# Fitting a helical minibinder to a LuxR family regulator

A long, greasy surface edged with charge poses an awkward chemical problem: a binder has to cover the hydrocarbon without stranding the polar groups beside it. This site, on a LuxR family transcriptional regulator from Nocardia vinacea, offered helices rich in alanine, valine and leucine, bordered by charged and aromatic side chains.

Target sequence: MTVRGEKPDLHLRVGNRVELAGRLLEQYAHTWPPEPEVLRRARSALDDALAALGELAVPVPTGRNLLSPREREIVDLVAMALSNRQIAVRLAITEGTVKRHLRNIFTKLGAVSRLDVVNKAGGQAHSDPARRGA

Starting binder, 81 residues: SIYQDIVKILRNLIARLEGLVKVVEGMVKEIEEMKKPSKEEKHRLKQQKSLIKTYKLLIRIFKEDLAAAEEEVRKEEAAAQ

This is the structural model for those sequences.
Amino acid sequence: MTVRGEKPDLHLRVGNRVELAGRLLEQYAHTWPPEPEVLRRARSALDDALAALGELAVPVPTGRNLLSPREREIVDLVAMALSNRQIAVRLAITEGTVKRHLRNIFTKLGAVSRLDVVNKAGGQAHSDPARRGA
Amino acid sequence: SIYQDIVKILRNLIARLEGLVKVVEGMVKEIEEMKKPSKEEKHRLKQQKSLIKTYKLLIRIFKEDLAAAEEEVRKEEAAAQ
Repeated sequence: MTVRGEKPDLHLRVGNRVELAGRLLEQYAHTWPPEPEVLRRARSALDDALAALGELAVPVPTGRNLLSPREREIVDLVAMALSNRQIAVRLAITEGTVKRHLRNIFTKLGAVSRLDVVNKAGGQAHSDPARRGA
Repeated sequence: SIYQDIVKILRNLIARLEGLVKVVEGMVKEIEEMKKPSKEEKHRLKQQKSLIKTYKLLIRIFKEDLAAAEEEVRKEEAAAQ
């Protein structure tokens, strides 16, 4: 998707608003601490949204944008050299489910090996934009 | 598409924040039903009401963003015909 209009990119606008909501929550918590569970739940909801939006804003090198958020998680773990079993444990899914995701990833990328998957959609091997990993 | 992903993100966020607002509204109701709330409880009530107002405004804004993302998904579906 190419953004060319004068309007701000929708995902950037949403991200800015999520960050604003977080700052307002911190302001309230600093001045008047809410119930700990309220603070925890609000922070978790905002952090999850911001992390998911961050996955959308990655400059596009290759096939990464073709992948679902779950598939991207798997590719990142493959790039970290985890076995299918280790990926399954980390993500709390079966090894069979990991293999199915990898099959779909291979198909989507036209990839021929695990290394090729990393080259086409991995974050670490193609770290030109990875300097934003703060 | 990116807009389909944004729709999913916003729906989940809005639902979680709405649930949170309902929890805080319950806390407000508890204090409002007290016969003799302490000074501290009155102060907490004021802060909880302010939090509710702020988050309801943010939820409204996120619903506007959701509607915008849903419109873009409809445009993509129409263009694919």

All structures and binding effects here were computed, and none was measured in an experiment.

The binder's first helix ran from target Leu56 toward target Val38, and its second returned from target Trp32 toward target Arg13. Each round made substitutions in the current lead, the best design so far. Residues belong to the binder unless marked as the target's.

## The second helix and the target's arginines

Round 1 changed aspartate 5 to serine and leucine 58 to phenylalanine, and the predicted binding verdict was favorable. Phe58 kept the contact with target Ala21 and reached target Leu24, while Ser5 only grazed target Leu56, where the aspartate had rested. Either wider nonpolar coverage or the removal of a charge beside leucine could have helped. Both substitutions were carried forward.

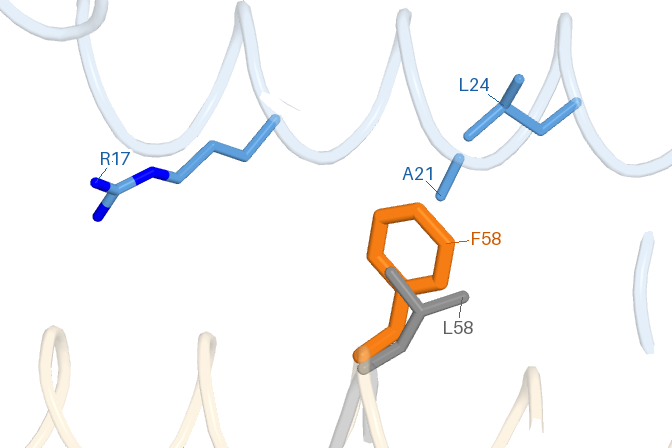
Leucine 58 (gray) to phenylalanine (orange), with target Arg17, Ala21 and Leu24 in blue. In every panel, a dashed line is a polar contact in that particular model; only those that persist from model to model count as bonds in the text.

Following valine 23 to isoleucine, serine 50 to proline and phenylalanine 62 to asparagine in round 2, the binder was expected to bind far less tightly. No reliable complex emerged. Phe62 had covered target Arg17 and Val18, a job probably beyond a small amide, and proline may have distorted the helix beside target Tyr28.

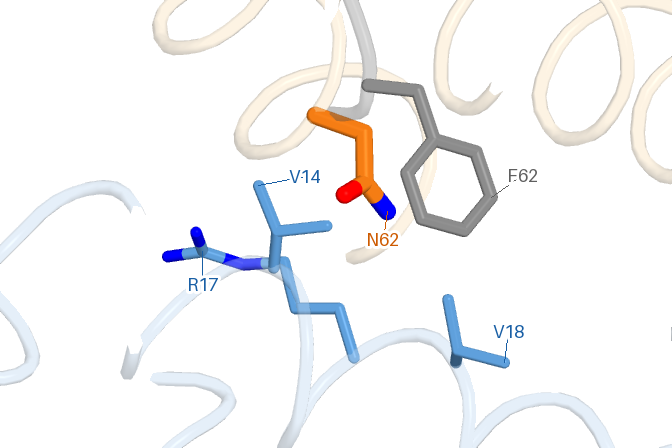
Phenylalanine 62 to asparagine, near target Val14, Arg17 and Val18.

Round 3 assessed leucine 57 to methionine and aspartate 65 to lysine; the modelled binder badly underperformed the current lead and could not be placed with confidence. Leu57 had lacked a steady partner, but Asp65 had formed salt bridges with target Arg13 and Arg17, which would presumably repel a lysine.

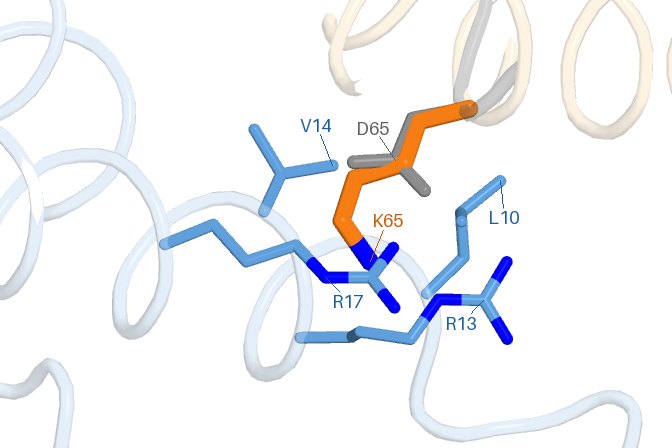
Aspartate 65 to lysine, overlaid on the earlier pose by target Arg13 and Arg17.

For tyrosine 3 to asparagine, leucine 20 to valine and aspartate 65 to alanine in round 4, the computed verdict was strongly unfavorable, with no dependable pose. Alanine could not pair with the target's arginines. The other substitutions shortened side chains that had touched target Leu10 and target Val38, Arg41 and Ala42 respectively, so the blame may have been shared.

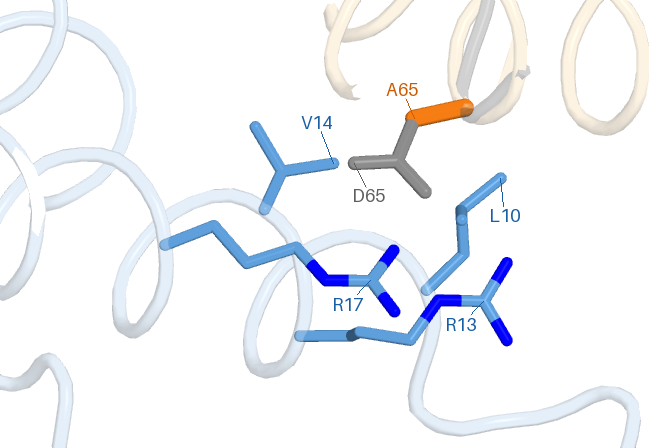
Aspartate 65 to alanine, overlaid on the earlier pose by target Arg13, Val14 and Arg17.

## The tryptophan loop and the neighboring helices

After valine 23 to threonine and arginine 44 to aspartate in round 5, the binder was predicted to bind more tightly. Position 44 exchanged a salt bridge with target Glu35 for a hydrogen bond to target Trp32, while Thr23 only brushed target Val38 and Arg41. Gln47 and Thr54 gained hydrogen bonds to target Thr31 and Tyr28 respectively, perhaps outweighing contacts lost along the first helix. Both substitutions were kept.

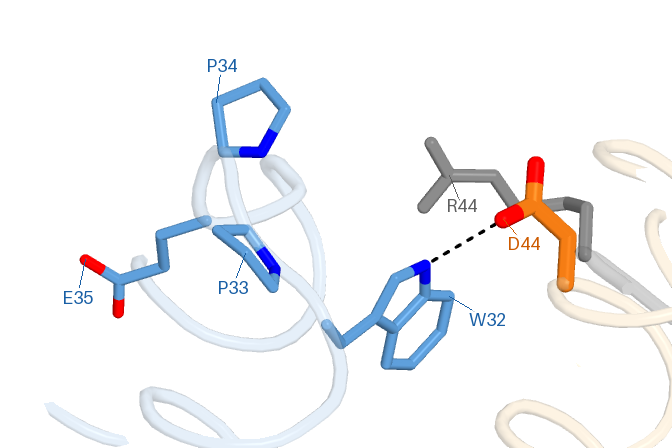
Arginine 44 to aspartate, beside target Trp32, Pro33, Pro34 and Glu35.

With threonine 54 to valine and aspartate 65 to asparagine, round 6 fell far behind the current lead in the prediction, and its placement was uncertain. Both substitutions roughly preserved shape, which suggested a chemical cause: valine lacked the hydroxyl that had bonded to target Tyr28, and asparagine lacked the charge that had matched target Arg13 and Arg17.

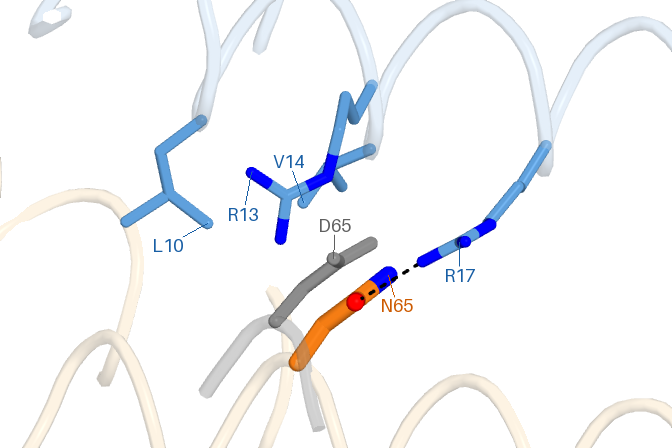
Aspartate 65 to asparagine, near target Arg13, Val14 and Arg17.

## The first helix and the alanine patch

Round 7 took leucine 13 to tyrosine and isoleucine 61 to tyrosine, and the predicted verdict was strongly unfavorable. Tyr13 traded target Leu46 for target Val18, while Tyr61 stayed against target Arg17. Elsewhere, Tyr55 lost its hold on target Val38 and Ala42. A bulky phenol over target Ala45 and Ala49 may have disturbed the seating of the helices.

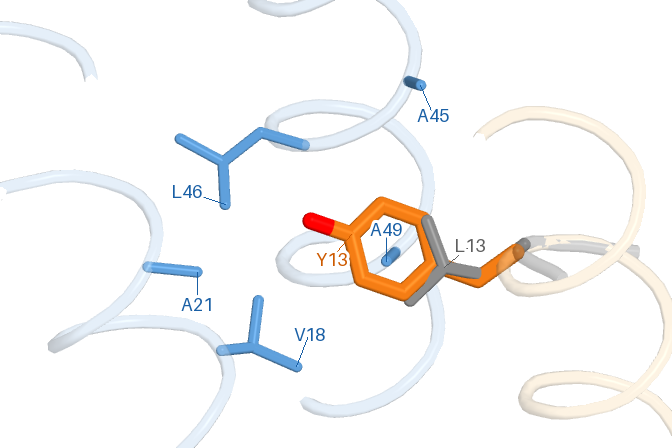
Leucine 13 to tyrosine, among target Val18, Ala45, Leu46 and Ala49.

Following arginine 16 to alanine and alanine 69 to arginine in round 8, much weaker binding was expected, and no convincing pose was found. Arg16 had lain across target Ala45 and paired with target Asp48, a salt bridge alanine could not make. The new arginine may also have been a poor neighbor for target Leu10.

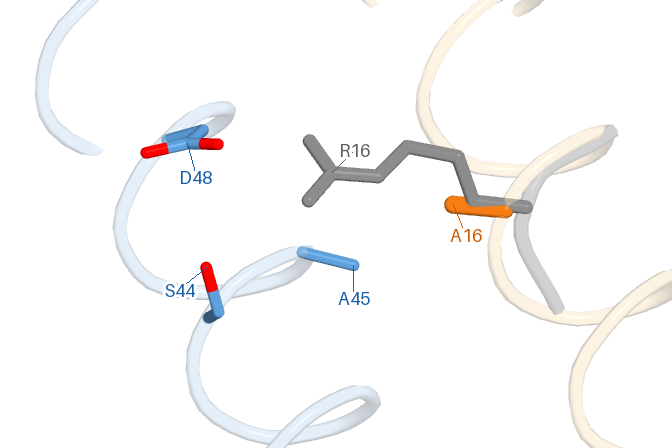
Arginine 16 to alanine, overlaid on the earlier pose by target Ser44, Ala45 and Asp48.

Round 9 assessed leucine 13 to isoleucine, leucine 20 to phenylalanine and aspartate 44 to glutamate; the modelled binder greatly underperformed the current lead. Ile13 kept the same partners, and Phe20 reached target Leu25 and Leu39, but Glu44 gave up the hydrogen bond to target Trp32 and lay against target Pro33. Tyr55 again left target Val38 and Ala42, possibly crowded out by the new ring.

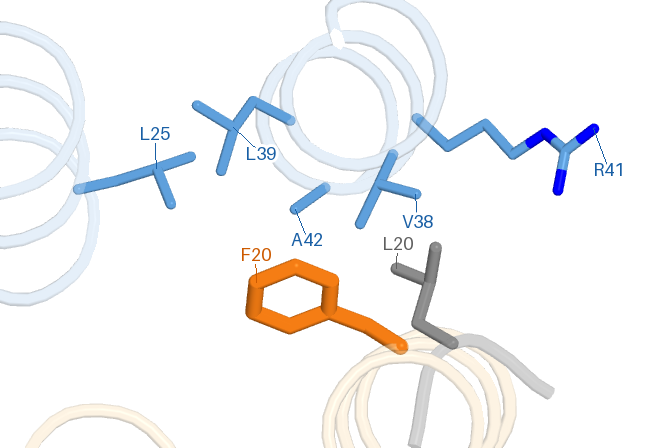
Leucine 20 to phenylalanine, among target Leu25, Val38, Leu39 and Ala42.

## Along the face of the second helix

For glutamate 40 to lysine, histidine 43 to phenylalanine and glutamine 48 to phenylalanine in round 10, the computed verdict was favorable. Position 43 swapped a hydrogen bond to the backbone of target Thr31 for packing against target Trp32. Phe48 kept the glutamine's contact with that tryptophan and added target Pro36, while position 40 remained without a steady partner. Aromatic rings plausibly suited the flat indole and the proline, though no substitution was tested alone. All three joined the current lead.

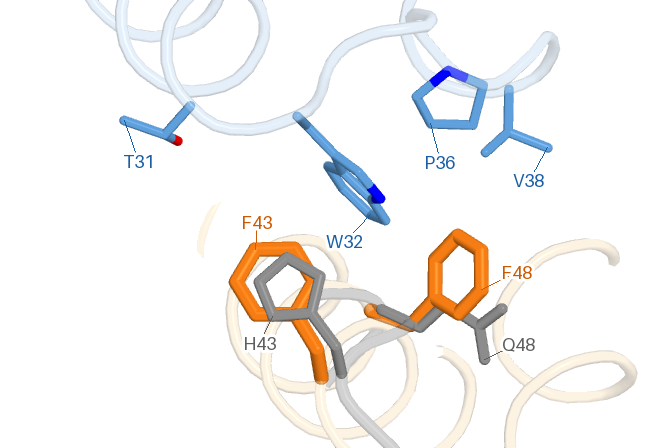
Glutamine 48 and histidine 43 to phenylalanine, around target Thr31, Trp32 and Pro36.

After tyrosine 3 to phenylalanine, methionine 27 to glutamine and aspartate 65 to asparagine in round 11, the binder was predicted to bind far less tightly. Its pose shifted: position 65 left the target's arginines for target Leu25, position 3 moved from target Leu10 to target Leu39, and position 27 lost target Val38. The salt bridges may have been keeping the helices in register.

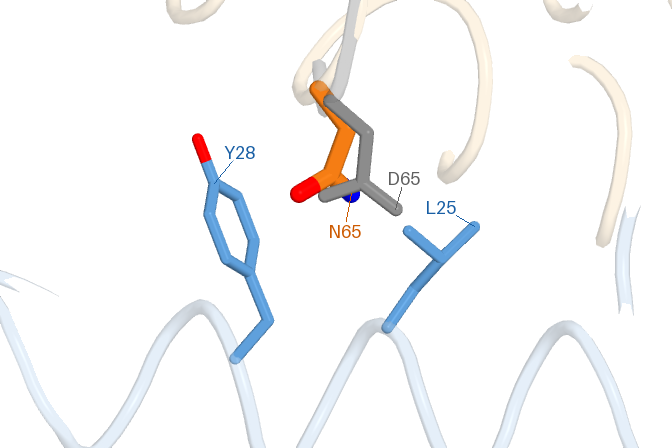
Aspartate 65 to asparagine, with the old binder overlaid on the new pose by target Leu25 and Tyr28.

With phenylalanine 58 to histidine, phenylalanine 62 to tyrosine and aspartate 65 to valine, round 12 was computed to trail the current lead badly. It gave no trustworthy pose. Besides deleting the carboxylate, it made rings that had touched target Leu24, Leu25, Val18 and Leu46 more polar, probably raising the cost of burying them.

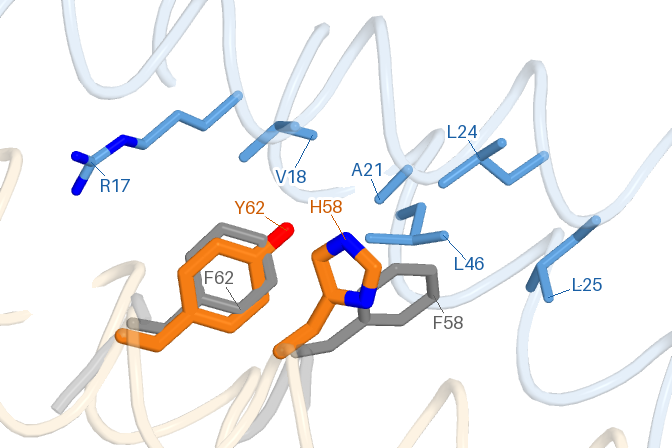
Phenylalanine 62 to tyrosine and phenylalanine 58 to histidine, overlaid on the earlier pose by target Val18, Ala21 and Leu25.

## The hydrophobic center and its rim

Round 13 changed leucine 13 to lysine and phenylalanine 62 to methionine, and the predicted verdict was strongly unfavorable, with the binding mode unresolved. Both original residues had touched target Leu46. Lysine likely brought an unpaired charge into this nonpolar patch, while methionine replaced a rigid ring with a flexible chain.

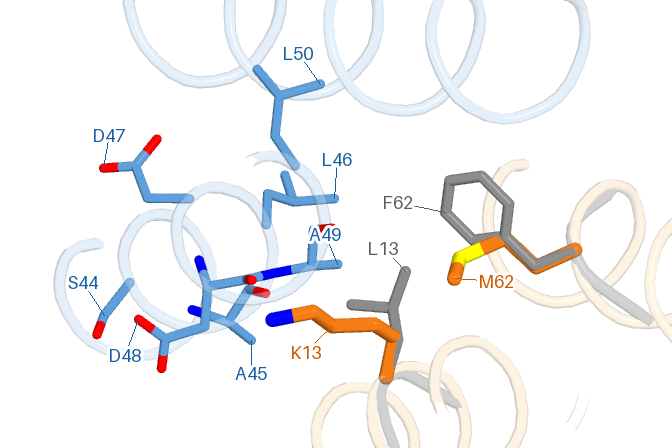
Leucine 13 to lysine and phenylalanine 62 to methionine, overlaid on the earlier pose by target Ala45, Leu46 and Ala49.

Following phenylalanine 58 to asparagine and glutamate 64 to arginine in round 14, weaker binding was expected. Asn58 retained target Ala21 but lost target Leu24 and Leu25. Position 64 gave up only a glancing contact with target Arg17, so a polar amide on a greasy surface seemed the likelier cause.

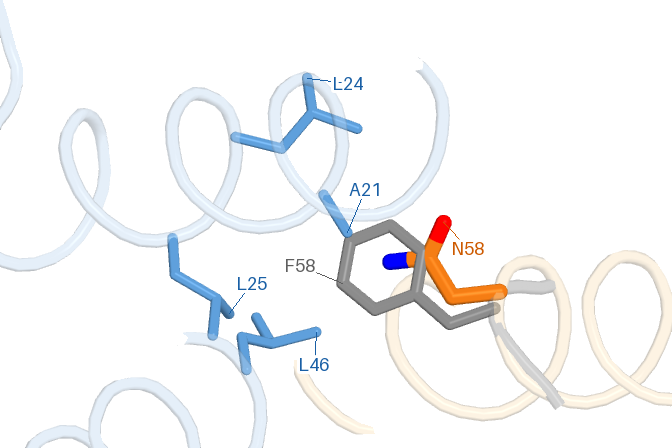
Phenylalanine 58 to asparagine, near target Ala21, Leu24 and Leu25.

Round 15 assessed arginine 16 to valine and isoleucine 61 to aspartate; the modelled binder underperformed the current lead. Val16 sat against target Ala42 and Ala45 but could not pair with target Asp48. Asp61 gained a salt bridge to target Arg17, apparently too little to offset that loss and the reduced packing of Leu13 and Val24.

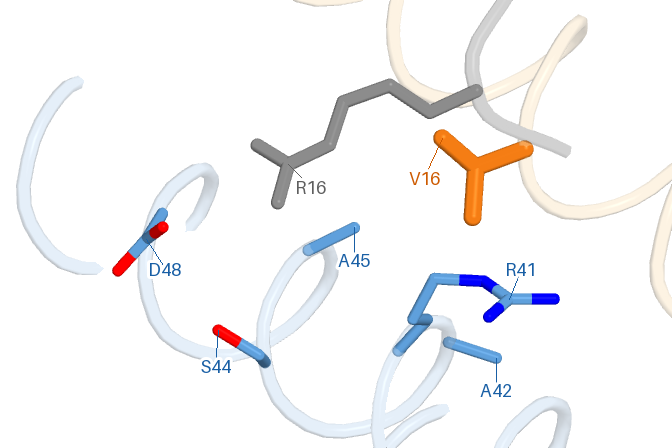
Arginine 16 to valine, beside target Ala42, Ala45 and Asp48.

## Around the target's tyrosine

For arginine 16 to methionine and leucine 51 to histidine in round 16, the computed verdict was strongly unfavorable. Met16 lay along target Arg41 and Ala45 without the salt bridge, and His51 kept target Tyr28 but lost target Trp32. The cost may have come from losing both an ion pair and a nonpolar link between the target's rings.

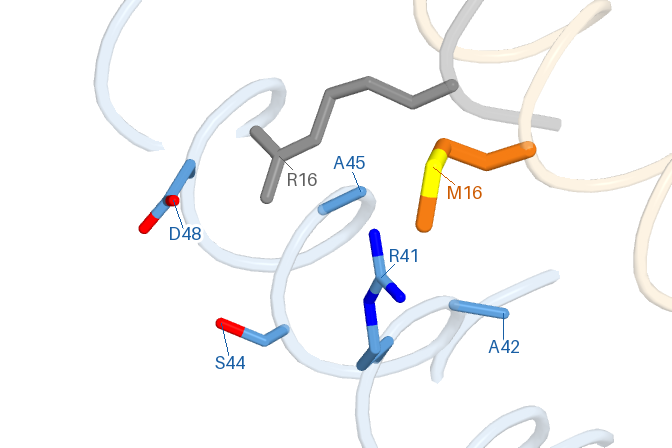
Arginine 16 to methionine, beside target Arg41, Ala45 and Asp48.

After phenylalanine 43 to leucine and leucine 51 to asparagine in round 17, the binder was predicted to bind much less tightly. Leu43 found no steady partner, and Asn51 left target Tyr28 and merely skimmed the target's loop. Asp44 and Phe48 also let go of target Trp32, suggesting that the contacts around this indole depended on one another.

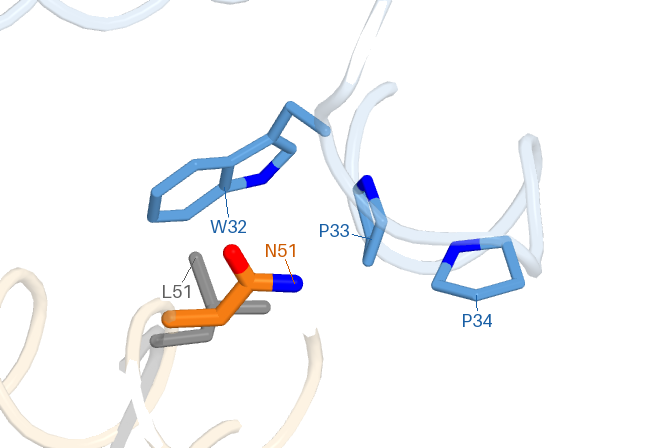
Leucine 51 to asparagine, with the old binder overlaid on the new pose by target Trp32, Pro33 and Pro34.

With threonine 54 to isoleucine and phenylalanine 62 to leucine, round 18 fell far short of the current lead in the prediction. Ile54 still touched target Tyr28, but the hydrogen bonds to it from positions 54 and 50 disappeared. Leu62 hardly reached target Val18 and lost target Arg17 and Leu46. Hydrophobicity alone was apparently not enough for this pair of positions.

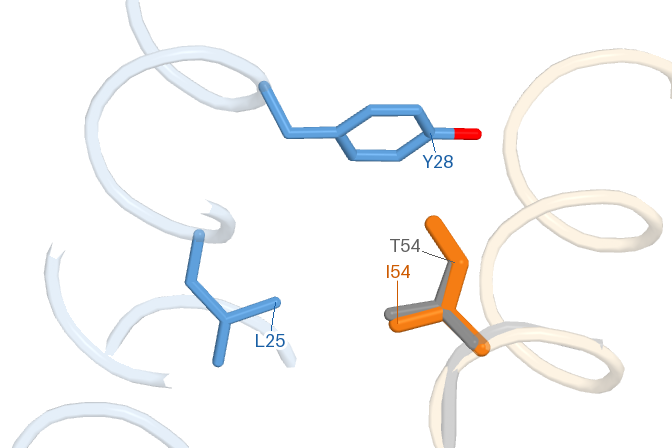
Threonine 54 to isoleucine, next to target Leu25 and Tyr28.

Round 19 changed isoleucine 2 to valine, phenylalanine 58 to leucine and lysine 75 to glutamine, and the predicted verdict was neutral. Val2 lost target His11 and only grazed target Leu56, Leu58 kept just target Ala21, and position 75 stayed off the interface. The lost contacts did not explain the tie, which cautioned against crediting Phe58 alone for round 1. The current lead was retained.

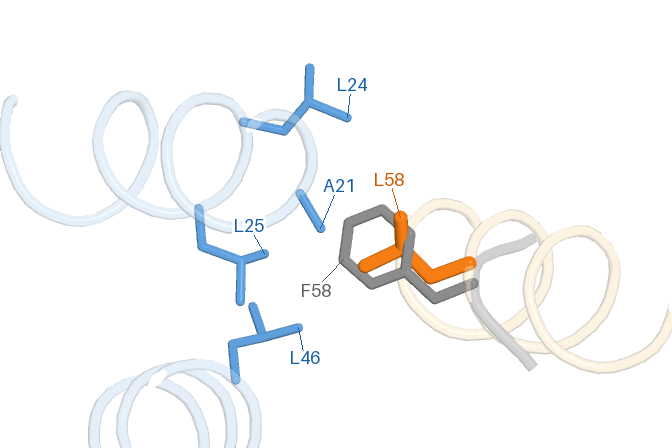
Phenylalanine 58 to leucine, near target Ala21, Leu24 and Leu25.

## The whole interface

The best design came from round 10 and also carried the substitutions of rounds 1 and 5. It was predicted to be far better than the start, with a confidently modelled interface.

Final binder: SIYQSIVKILRNLIARLEGLVKTVEGMVKEIEEMKKPSKKEKFDLKQFKSLIKTYKLFIRIFKEDLAAAEEEVRKEEAAAQ

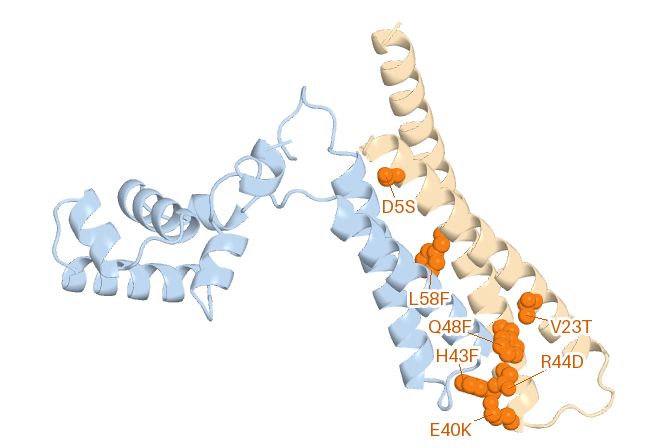
The final complex, with the target pale blue, the binder pale orange and side chains that differ from the start as orange spheres.

Because substitutions always came in groups, the preferences of single positions remained inferences. The predictions favored a closely fitted nonpolar center: leucines at 13 and 20 over the target's alanine-rich helix, phenylalanine at 62 against target Val18 and Leu46, and phenylalanine or leucine at 58. At the rim they favored complementary charges, with Arg16 opposite target Asp48 and, most consistently, Asp65 opposite target Arg13 and Arg17. Around target Tyr28 and Trp32, they favored hydrogen bonds from Thr54 and Asp44 alongside nonpolar cover from Leu51, Phe43 and Phe48.

They argued against neutralizing or reversing those rim charges, putting polar side chains at 13, 51, 58 or 62, removing the hydroxyl at 54, and reshaping 13, 20 or 62, even with another hydrophobic residue.